# Maturing a nanobody against a methyl-accepting chemotaxis protein, one round at a time

The target is a methyl-accepting chemotaxis protein from Pseudomonadota, and the binder is a nanobody. Residues are numbered sequentially along each chain as shown, not by an antibody numbering scheme.

Target sequence: MPNETIRVNLVNAINEMNKLLEVCNDENQKFEIRIKIRELFQRLDRVIVATLDSGTPEFAEAIESLKSLTAKAIEAKQSLDKVAETINKAAEAIGKVEKLVKNVVGVLAIL

Starting nanobody sequence: DVQLQASGGGSVQAGGSLRLSCVASQNISIFFYVGWYRQVPGSQRERVALIMDDEIRYAGSVEGRFTISRDNAKNSIYLQMNNLKPEDSAVYYCRADRYFSYWGQGTQVTVSS

In silico complex, binder last:
């Protein structure tokens, strides 16, 4: 199931970002991580209701970006000088997921 | 959909002040967070100020000089910029986020020595 694949990768990224938040000591970086976690959760909500096509480049890019984020978050727990890069990776992954969901929605954003 | 209209940019001398405004087409209280970002050509867009729930945060480079605020009745977000420096020159974008990121079109701020 295409949605399950994206959902699992989003959940994995969220979990590792939460673990990173627990060990991060810099208040500004902790705030950035909290924002990214909330953004990831909100995109997860959109993925759950979207009709996705796993054969698109946007799908592959979203998966790769989420896996890269997960890996970087794990690495940053061991080397806190990499937290800034992890935050940037989170922004990239969120953008890829957002592009994926917007591209497959025949229905406009729900707000 | 959500539309954001940014305004208030312009040219000022170093030490001057500007106030940026961003008007939303929907009630801004529904957004998870609102903020101001800036971008110099060739660089990534950086966050300058943010309001999330009751929490306000600033980039270190502008803390003490810039003040973000919102007026829910006017669906508006503001950035008061004081003691401007040449390095503050950039295109400034307002942002609102709920499920998707919504961006204003940008307003140019130019600070001359």
């Amino acid at each position: 199931m295409p949605n399950e694949t994206i959902r699992v990768n989003l959940v994995n990224a969220i979990n590792e970002m939460n673990k990173l938040l627990e060990v991060c000591n810099d208040e500004n970086q902790k705030f950035e991580i909290r924002i990214k976690i909330r953004e990831l959760f909100q995109r997860l909500d959109r993925v759950i209701v979207a009709t996705l096509d796993s054969g698109t480049p946007e799908f592959a890019e979203a998966i790769e970006s989420l896996k890269s984020l997960t890996a970087k978050a794990i690495e940053a727990k061991q080397s806190l000088d990499k937290v800034a890069e992890t935050i940037n990776k989170a922004a990239e992954a969120i953008g890829k997921v957002e592009k994926l969901v917007k591209n497959v929605v025949g229905v406009l954003a729900i707000l | 959909d959500v539309q954001l209209q940014a305004s208030g940019g312009g040219s000022v001398q170093a030490g001057g002040s500007l106030r940026l405004s961003c008007v939303a087409s929907q009630n801004i209280s529904i957004f998870f967070y609102v903020g101001w970002y800036r971008q110099v050509p060739g660089s990534q867009r950086e966050r300058v100020a943010l309001i999330m729930d009751d929490e306000i945060r600033y980039a270190g480079s502008v803390e003490g000089r810039f003040t973000i605020s919102r007026d829910n009745a006017k669906n508006s977000i503001y950035l008061q910029m004081n003691n401007l420096k040449p390095e503050d020159s950039a295109v400034y974008y307002c942002r609102a986020d709920r499920y998707f990121s919504y961006w204003g079109q940008g307003t140019q701020v130019t600070v001359s020595s």

Every structure here was modelled and every verdict on binding was computed from those models, with nothing measured, so whether any of these designs really binds is unknown.

## CDR3: positions 101 and 99

Round 1 made the mutation S101R in the nanobody's CDR3. Its modelled effect was to strengthen binding, by a plain margin. The original S101 hydrogen-bonded to the target's R43, and its backbone hydrogen-bonded to the target's E98. R101 kept that backbone bond and added a salt bridge with E98, while its side chain lay along the same residue. The cost was a second positive charge close to R43. Contacts shifted elsewhere too: the binder's Y33 lost its hydrogen bond to the target's E39. A likely reason for the gain is the pairing of a positive side chain with the negative E98. S101R was carried forward into the parent sequence.

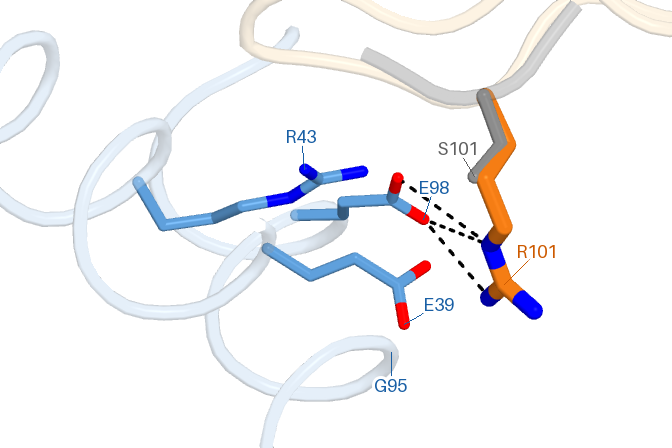
S101R in close-up, with the old side chain in gray, the new one in orange and the target's E39, R43, G95 and E98 in blue. These views use one predicted model apiece and draw its polar contacts as dashes; some don't hold up in repeat predictions, and the text doesn't count them.

Round 2 made the mutation Y99K, also in CDR3. Predicted target affinity was far lower than the parent sequence's. In the parent, Y99 rested against the target's Q42, D45, R46 and L111, and its backbone hydrogen-bonded to R43. With K99 the model gave no trustworthy placement, so there were no new contacts to compare. Lysine lacks tyrosine's aromatic ring and brings a positive charge to a patch that already holds R43 and R46, which may be why the swap was so poorly tolerated. The parent sequence stayed as it was, with Y99.

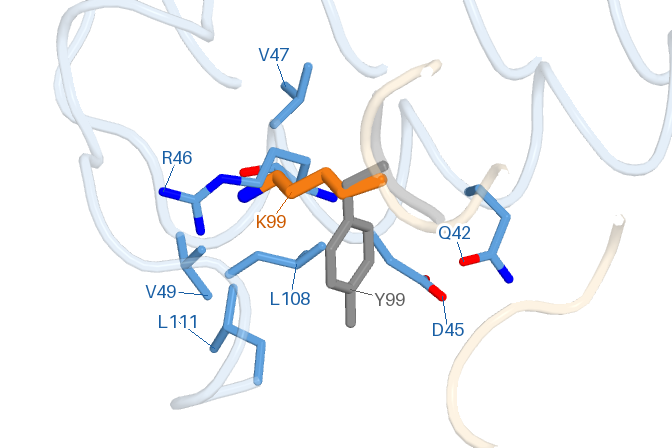
Y99K, laid onto the earlier design's pose, near the target's Q42, D45, R46, V47, V49, L108 and L111.

## CDR2 and CDR1: positions 52 and 32

Round 3 made the mutation M52F in CDR2. The expected consequence for complex formation with the target was a gain, again a plain one. M52 had been in contact with the target's F31, R34 and I35, a mostly greasy stretch of helix flanked by an arginine. F52 kept all three neighbours and reached a fourth, R38. Phenylalanine is large, nonpolar and aromatic, so the gain may come from covering more of this surface, including the aromatic F31. M52F joined S101R in the parent sequence.

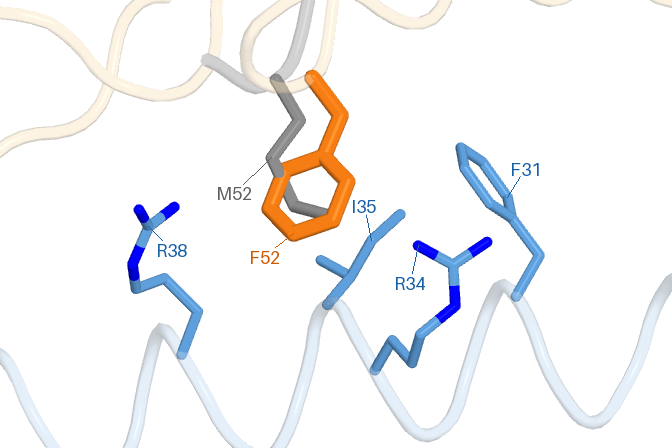
M52F beside the target's F31, R34, I35 and R38.

Round 4 made the mutation F32Y in CDR1. With Y32 swapped in, the binder ended up predicted to bind about as well as the parent sequence. F32 had lain against the target's R38, E39 and Q42. Y32 still touched R38 and Q42, lost its contact with E39, and formed a hydrogen bond to R43. The two side chains differ only by a hydroxyl group, so one polar contact gained for one packing contact lost is a reasonable account of the near tie. The change was not carried forward, and F32 remained.

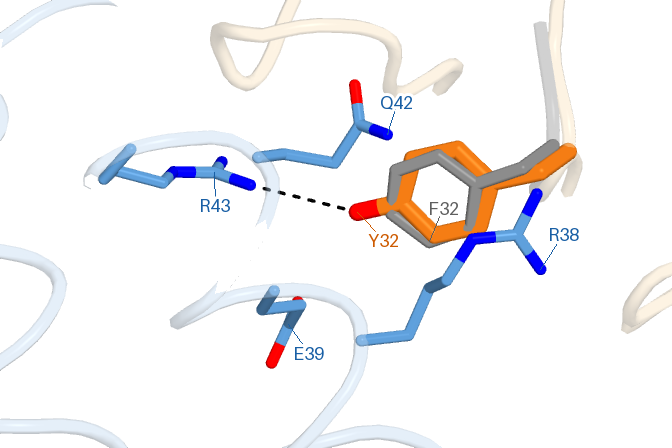
F32Y beside the target's R38, E39, Q42 and R43.

Round 5 returned to CDR2 with the mutation F52L. Its modelled effect was to weaken binding, and by a large margin. F52 had spanned the target's F31, R34, I35 and R38. L52 held on to F31 and I35 but no longer met either arginine. Leucine is as greasy as the site would seem to ask for, but it is smaller than phenylalanine and has no ring. The likely lesson is that being nonpolar was not enough here, and that size or aromaticity mattered as well. F52 stayed in the parent sequence.

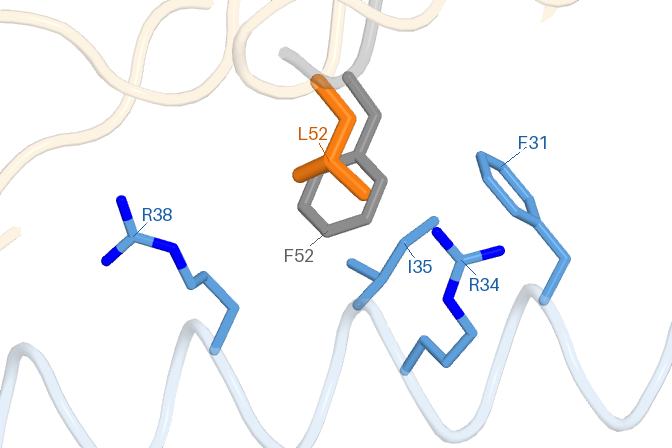
F52L beside the target's F31, R34, I35 and R38.

Round 6 made the mutation F52I at the same CDR2 position. Predicted target affinity was far lower than the parent sequence's. I52 kept the same two contacts that leucine had kept, with the target's F31 and I35, and likewise lost R34 and R38. Isoleucine has the same number of atoms as leucine in a different branching pattern, so the shared outcome suggests that the missing bulk or ring counted for more than the shape of the smaller side chain. The parent sequence again kept F52.

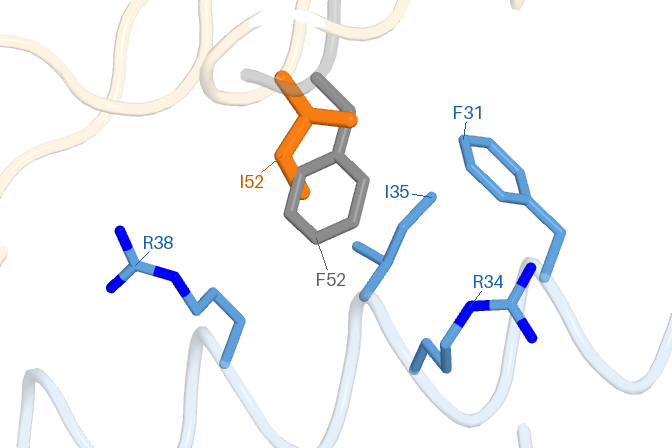
F52I beside the target's F31, R34, I35 and R38.

## CDR3 and CDR2: positions 98, 101 and 50

Round 7 made two CDR3 mutations together, R98S and R101I. The expected consequence for complex formation with the target was a loss, a plain rather than a large one. R98 had hydrogen-bonded to the target's Q42, whereas S98 made only slight contact with Q42 and R43. At position 101 the backbone hydrogen bond to E98 survived, but the salt bridge with E98 went, since isoleucine carries no charge. The binder's Y99 also lost its contact with D45. Losing polar and charged partners probably hurt, but the pair was tested together, so neither mutation can be singled out. Neither was carried forward.

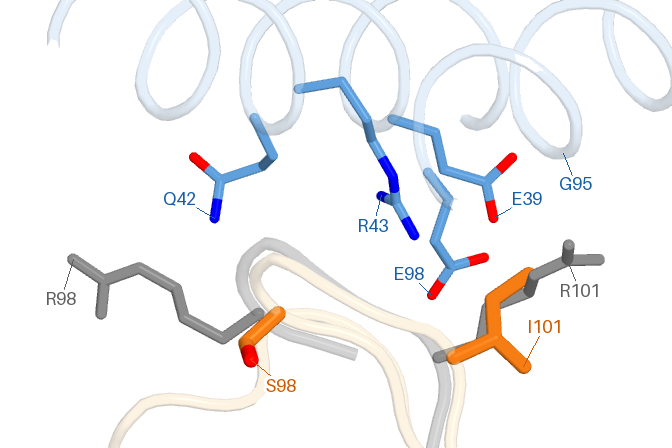
R98S and R101I beside the target's E39, Q42, R43, G95 and E98.

Round 8 paired the mutations L50I, in CDR2, and R101F, in CDR3. With both swapped in, the binder ended up a weaker one by prediction, to a plain degree. I50 still rested on the target's F31, as L50 had. F101 spread over E39, R43, I94 and E98 and kept the backbone hydrogen bond to E98, but gave up the arginine's salt bridge. A greasy ring among charged residues may be a poor trade for a matched charge, even with more neighbours in contact. The two mutations came together, however, so the loss can't be assigned to one of them. The parent sequence kept L50 and R101.

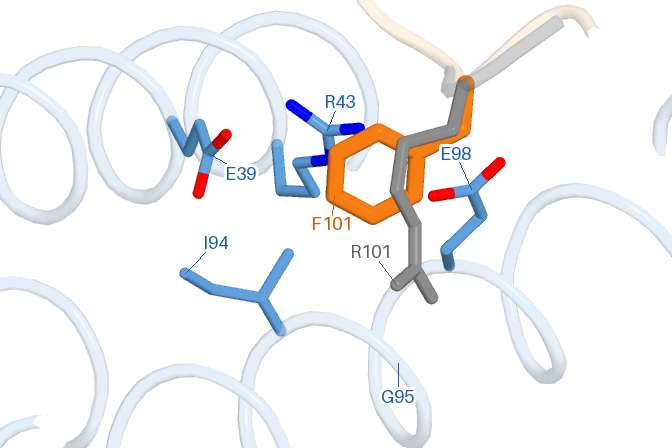
R101F, from the L50I and R101F pair, beside the target's E39, R43, I94, G95 and E98.

## CDR2: position 57

Round 9 made the mutation R57I in CDR2. Its modelled effect was to weaken binding, by a large margin. R57 lay against the target's F31, with its positive charge close to that of the target's R34. On paper, isoleucine would remove that repulsion and still offer F31 a nonpolar partner. Yet the model could not place the variant dependably, so no new contacts were available to explain the loss. The parent sequence kept R57.

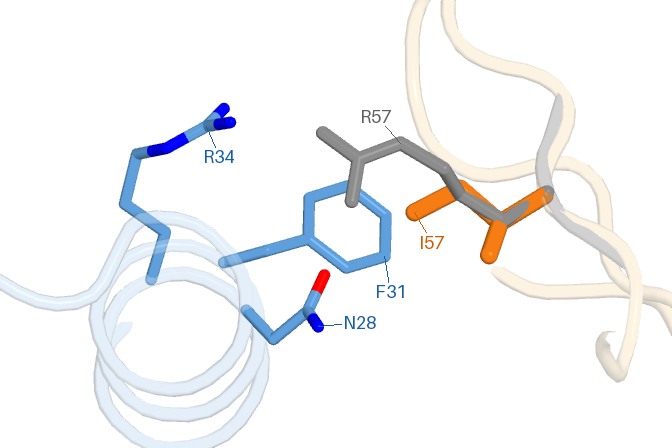
R57I, laid onto the earlier design's pose, near the target's N28, F31 and R34.

Round 10 made the mutation R57G at the same position. Predicted target affinity was far lower than the parent sequence's. G57 made only a glancing contact with the target's F31, as expected of a residue with no side chain to offer. The rest of the interface shifted as well. The binder's Y33 regained contact with E39, including a hydrogen bond, and R47 came to rest on F31, but F32 lost R38 and E39, and R98 lost its hydrogen bond to Q42. Losing the side chain that covered F31 is a plausible part of the cause. R57 was retained.

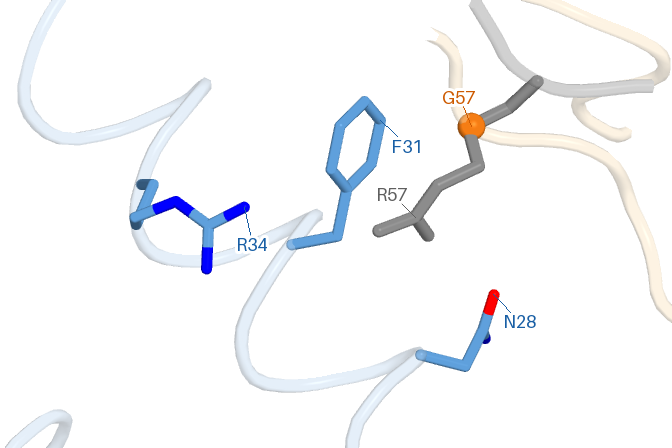
R57G beside the target's N28, F31 and R34.

## CDR3: positions 100 and 101

Round 11 made two neighbouring CDR3 mutations, F100L and R101Y. The expected consequence for complex formation with the target was a loss, and a large one. F100 had sat against the target's E98, V101, K102 and L108, while L100 touched only E98. Y101 kept the backbone hydrogen bond to E98 but not the salt bridge. The smaller leucine covering less of the target is a natural suspect, though the loss of charge at position 101 happened at the same time and the two effects can't be separated. Both original residues stayed in the parent sequence.

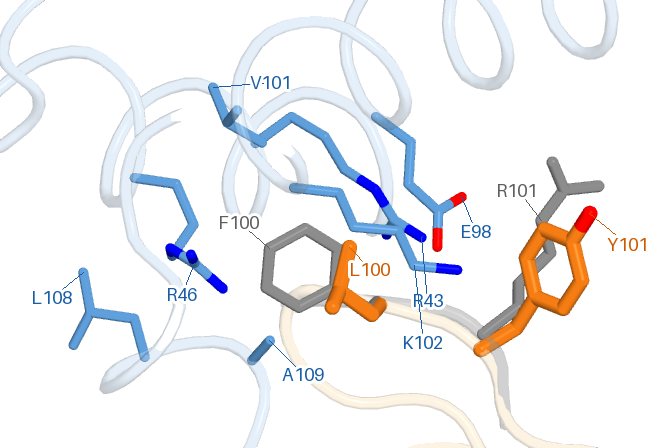
F100L and R101Y beside the target's R43, R46, E98, V101, K102, L108 and A109.

Round 12 made the mutation R101T on its own. With T101 swapped in, the binder ended up predicted to bind about as well as the parent sequence. This was so even though T101 made only light contact with the target's E39, R43 and E98, without the salt bridge or the backbone hydrogen bond to E98. The binder's D97 also lost its salt bridge with R43. The contacts alone would have suggested a loss, so they don't explain the tie, and they caution against giving the E98 salt bridge too much credit. The mutation was not carried forward.

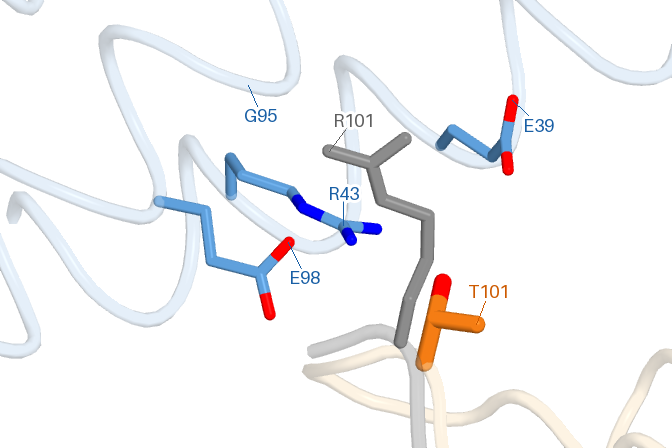
R101T beside the target's E39, R43, G95 and E98.

## CDR2, CDR1 and CDR3: positions 57, 30 and 95

Round 13 made the mutation R57E in CDR2. Its modelled effect was to weaken binding, by a large margin. Glutamate reverses the charge and so might have been expected to pair with the target's nearby R34, where arginine sits like charge against like. Instead, the model settled on no reliable placement. Simple charge matching with R34 therefore does not account for what this position needs, and the contacts offer no fuller answer. The parent sequence kept R57.

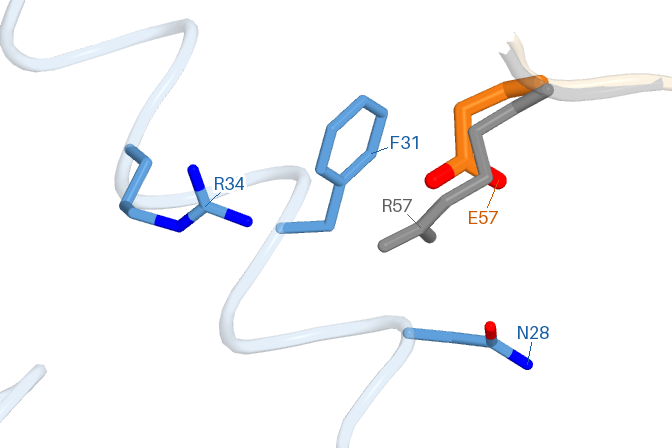
R57E, laid onto the earlier design's pose, near the target's N28, F31 and R34.

Round 14 made two mutations together, I30R in CDR1 and R95K in CDR3. Predicted target affinity was higher than the parent sequence's, by a plain margin. Neither I30 nor R30 had a lasting contact with the target. R95 had formed a salt bridge with the target's E39, and K95 kept no lasting contact, despite having the same positive charge. The binder's R98 also lost its hydrogen bond to Q42. On contacts alone this looks like a step down, so the gain is unexplained, and the pairing leaves open which mutation brought it. Both were carried forward into the parent sequence.

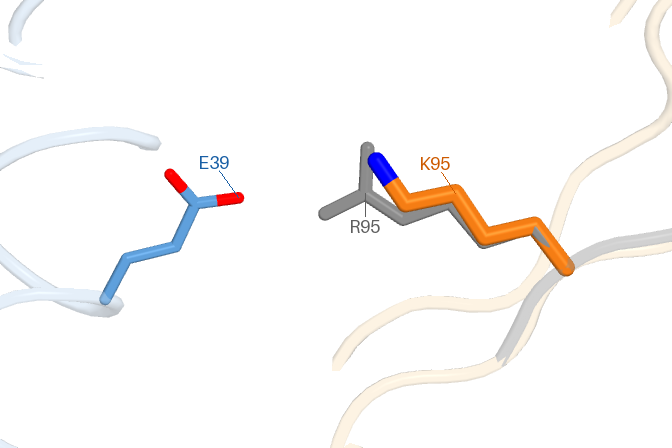
R95K, from the I30R and R95K pair, beside the target's E39.

## CDR3 and CDR2: positions 98, 101 and 53

Round 15 made the mutation R98L in CDR3. The expected consequence for complex formation with the target was no real difference. In the updated parent sequence R98 had only a marginal contact with the target's Q42, so there was little to lose. L98 turned instead to I110, in a loop of the target, where two nonpolar side chains could meet. Trading one small contact for another fits the near tie. The mutation was not carried forward, and R98 remained.

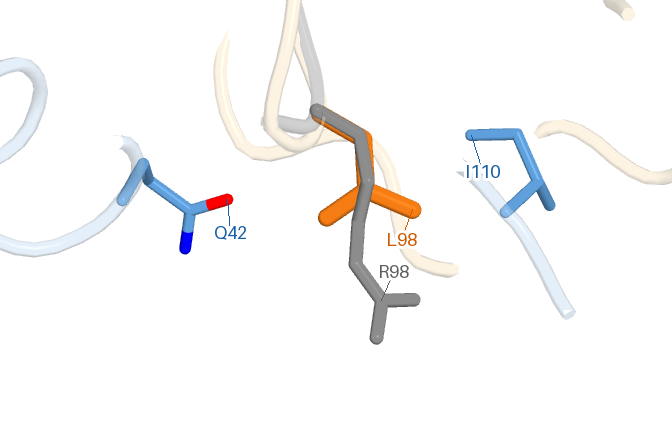
R98L beside the target's Q42 and I110.

Round 16 made the mutation R101S, restoring the starting residue at that position. With S101 swapped in, the binder ended up a far weaker one by prediction. S101 hydrogen-bonded to the target's R43 and kept the backbone hydrogen bond to E98, but the salt bridge and the side chain's contact with E98 were gone. Losing the charge pair may contribute, but threonine had lost it too at little predicted cost, in a slightly different parent. The salt bridge is therefore at best part of the story. R101 was kept.

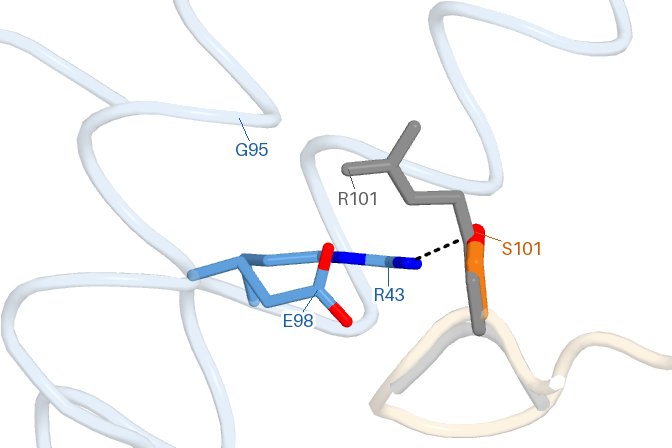
R101S beside the target's R43, G95 and E98.

Round 17 made the mutation D53W in CDR2. Its modelled effect was to weaken binding, to a plain degree. D53 had formed a salt bridge with the target's R38. W53 still lay against R38, but with a large, uncharged ring system in place of a negative charge. The likely reason is that contact with an arginine was a poorer bargain than a charge pair with it. D53 stayed in the parent sequence.

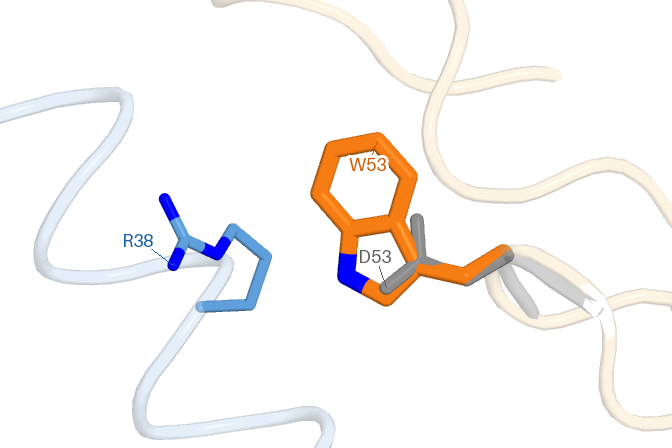
D53W beside the target's R38.

Round 18 combined the CDR3 mutations R98L and R101S. Predicted target affinity was similar to the parent sequence's. L98 had only a faint contact with the target's Q42, and S101 made the same hydrogen bonds to R43 and E98 as when it was introduced alone. That single mutation had been predicted to be far worse, so leucine at 98 appeared to offset serine at 101, although the contacts don't show how. The value of a residue at 101 thus depended on its surroundings. Neither mutation was carried forward.

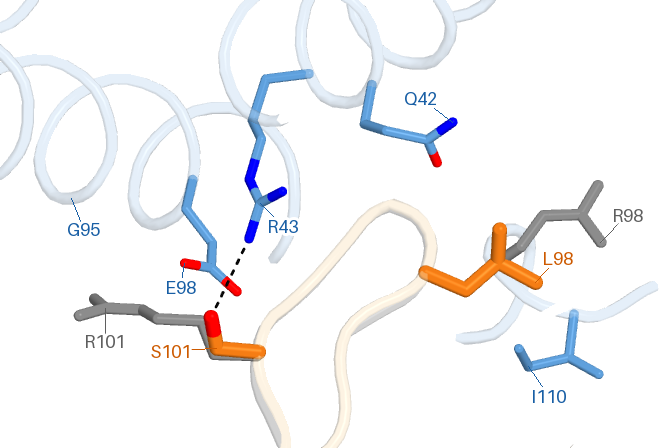
R98L and R101S beside the target's Q42, R43, G95, E98 and I110.

Round 19 paired F52V, in CDR2, with R101I, in CDR3. The expected consequence for complex formation with the target was a loss, and a large one. V52 touched only the target's I35, where F52 had met F31, R34, I35 and R38. I101 kept its backbone hydrogen bond to E98 without the salt bridge. Y99 gained L108 but lost D45. The shrunken side chain at 52 fits the earlier losses with leucine and isoleucine, though the change at 101 may have added to the damage. The parent sequence was left unchanged.

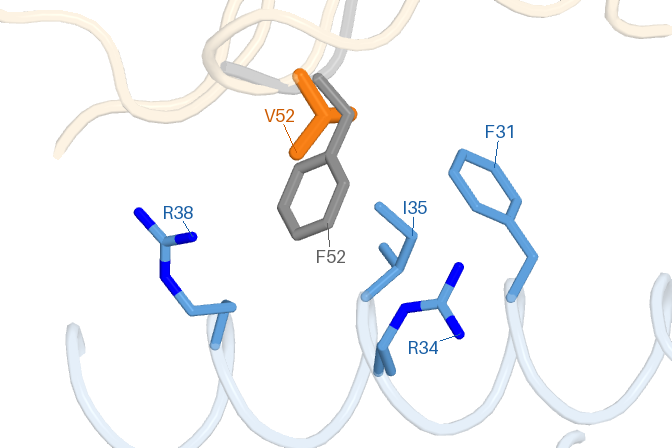
F52V, from the F52V and R101I pair, beside the target's F31, R34, I35 and R38.

## The final design

The best design overall was the parent sequence as it stood after round 14, carrying I30R, M52F, R95K and S101R. It was predicted to bind far better than the starting nanobody, and its modelled interface was a confident one.

Final nanobody sequence: DVQLQASGGGSVQAGGSLRLSCVASQNISRFFYVGWYRQVPGSQRERVALIFDDEIRYAGSVEGRFTISRDNAKNSIYLQMNNLKPEDSAVYYCKADRYFRYWGQGTQVTVSS

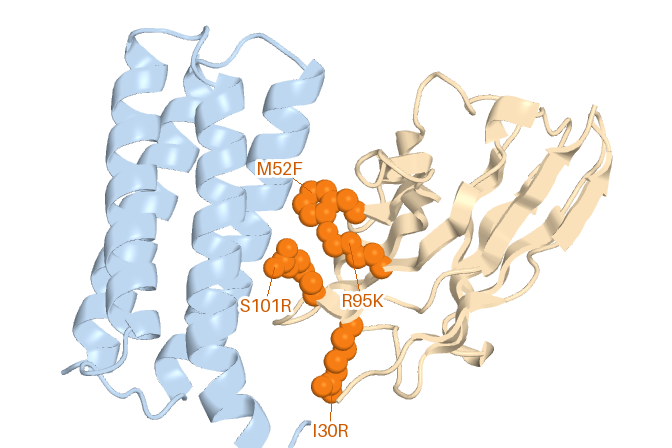
The whole final complex, with the target in pale blue, the binder in pale orange and the side chains that differ from the start shown as orange spheres.

## What this target wants from a binder

The predictions favor a binder that covers the target's greasy helical patches with large aromatic side chains and meets its many charged residues with opposite charges.

Position 52 gave the clearest lesson. Facing F31, R34, I35 and R38, phenylalanine was favored over methionine, and leucine and isoleucine were far worse. Valine failed as well, though only alongside a second mutation. Position 99 favored tyrosine over lysine. Phenylalanine at 100 covered another nonpolar stretch around V101, and its replacement by leucine came with a large loss, again in a pair. At position 32, phenylalanine and tyrosine were about equal.

Among the charged positions, D53 is best kept acidic to face R38. In the final model, R47 also paired with E32, E55 with R34 and D97 with R43, but none of these three was tested by mutation. R57 should stay: isoleucine, glycine and glutamate were all far worse, for reasons that its contacts with F31 and R34 only partly show.

Position 101 calls for more caution. Arginine beside E98 was favored over serine in both direct comparisons, yet threonine was about equal, and so was serine when leucine sat at 98. Greasy residues at 101 appeared only in pairs that lost. Position 98 looked forgiving, with leucine matching arginine. The gain from I30R with R95K is worth keeping as a pair, since nothing shows which of the two matters.

The changes to avoid are shrinking the aromatic at 52, placing lysine at 99, replacing R57, and giving up the negative charge at 53.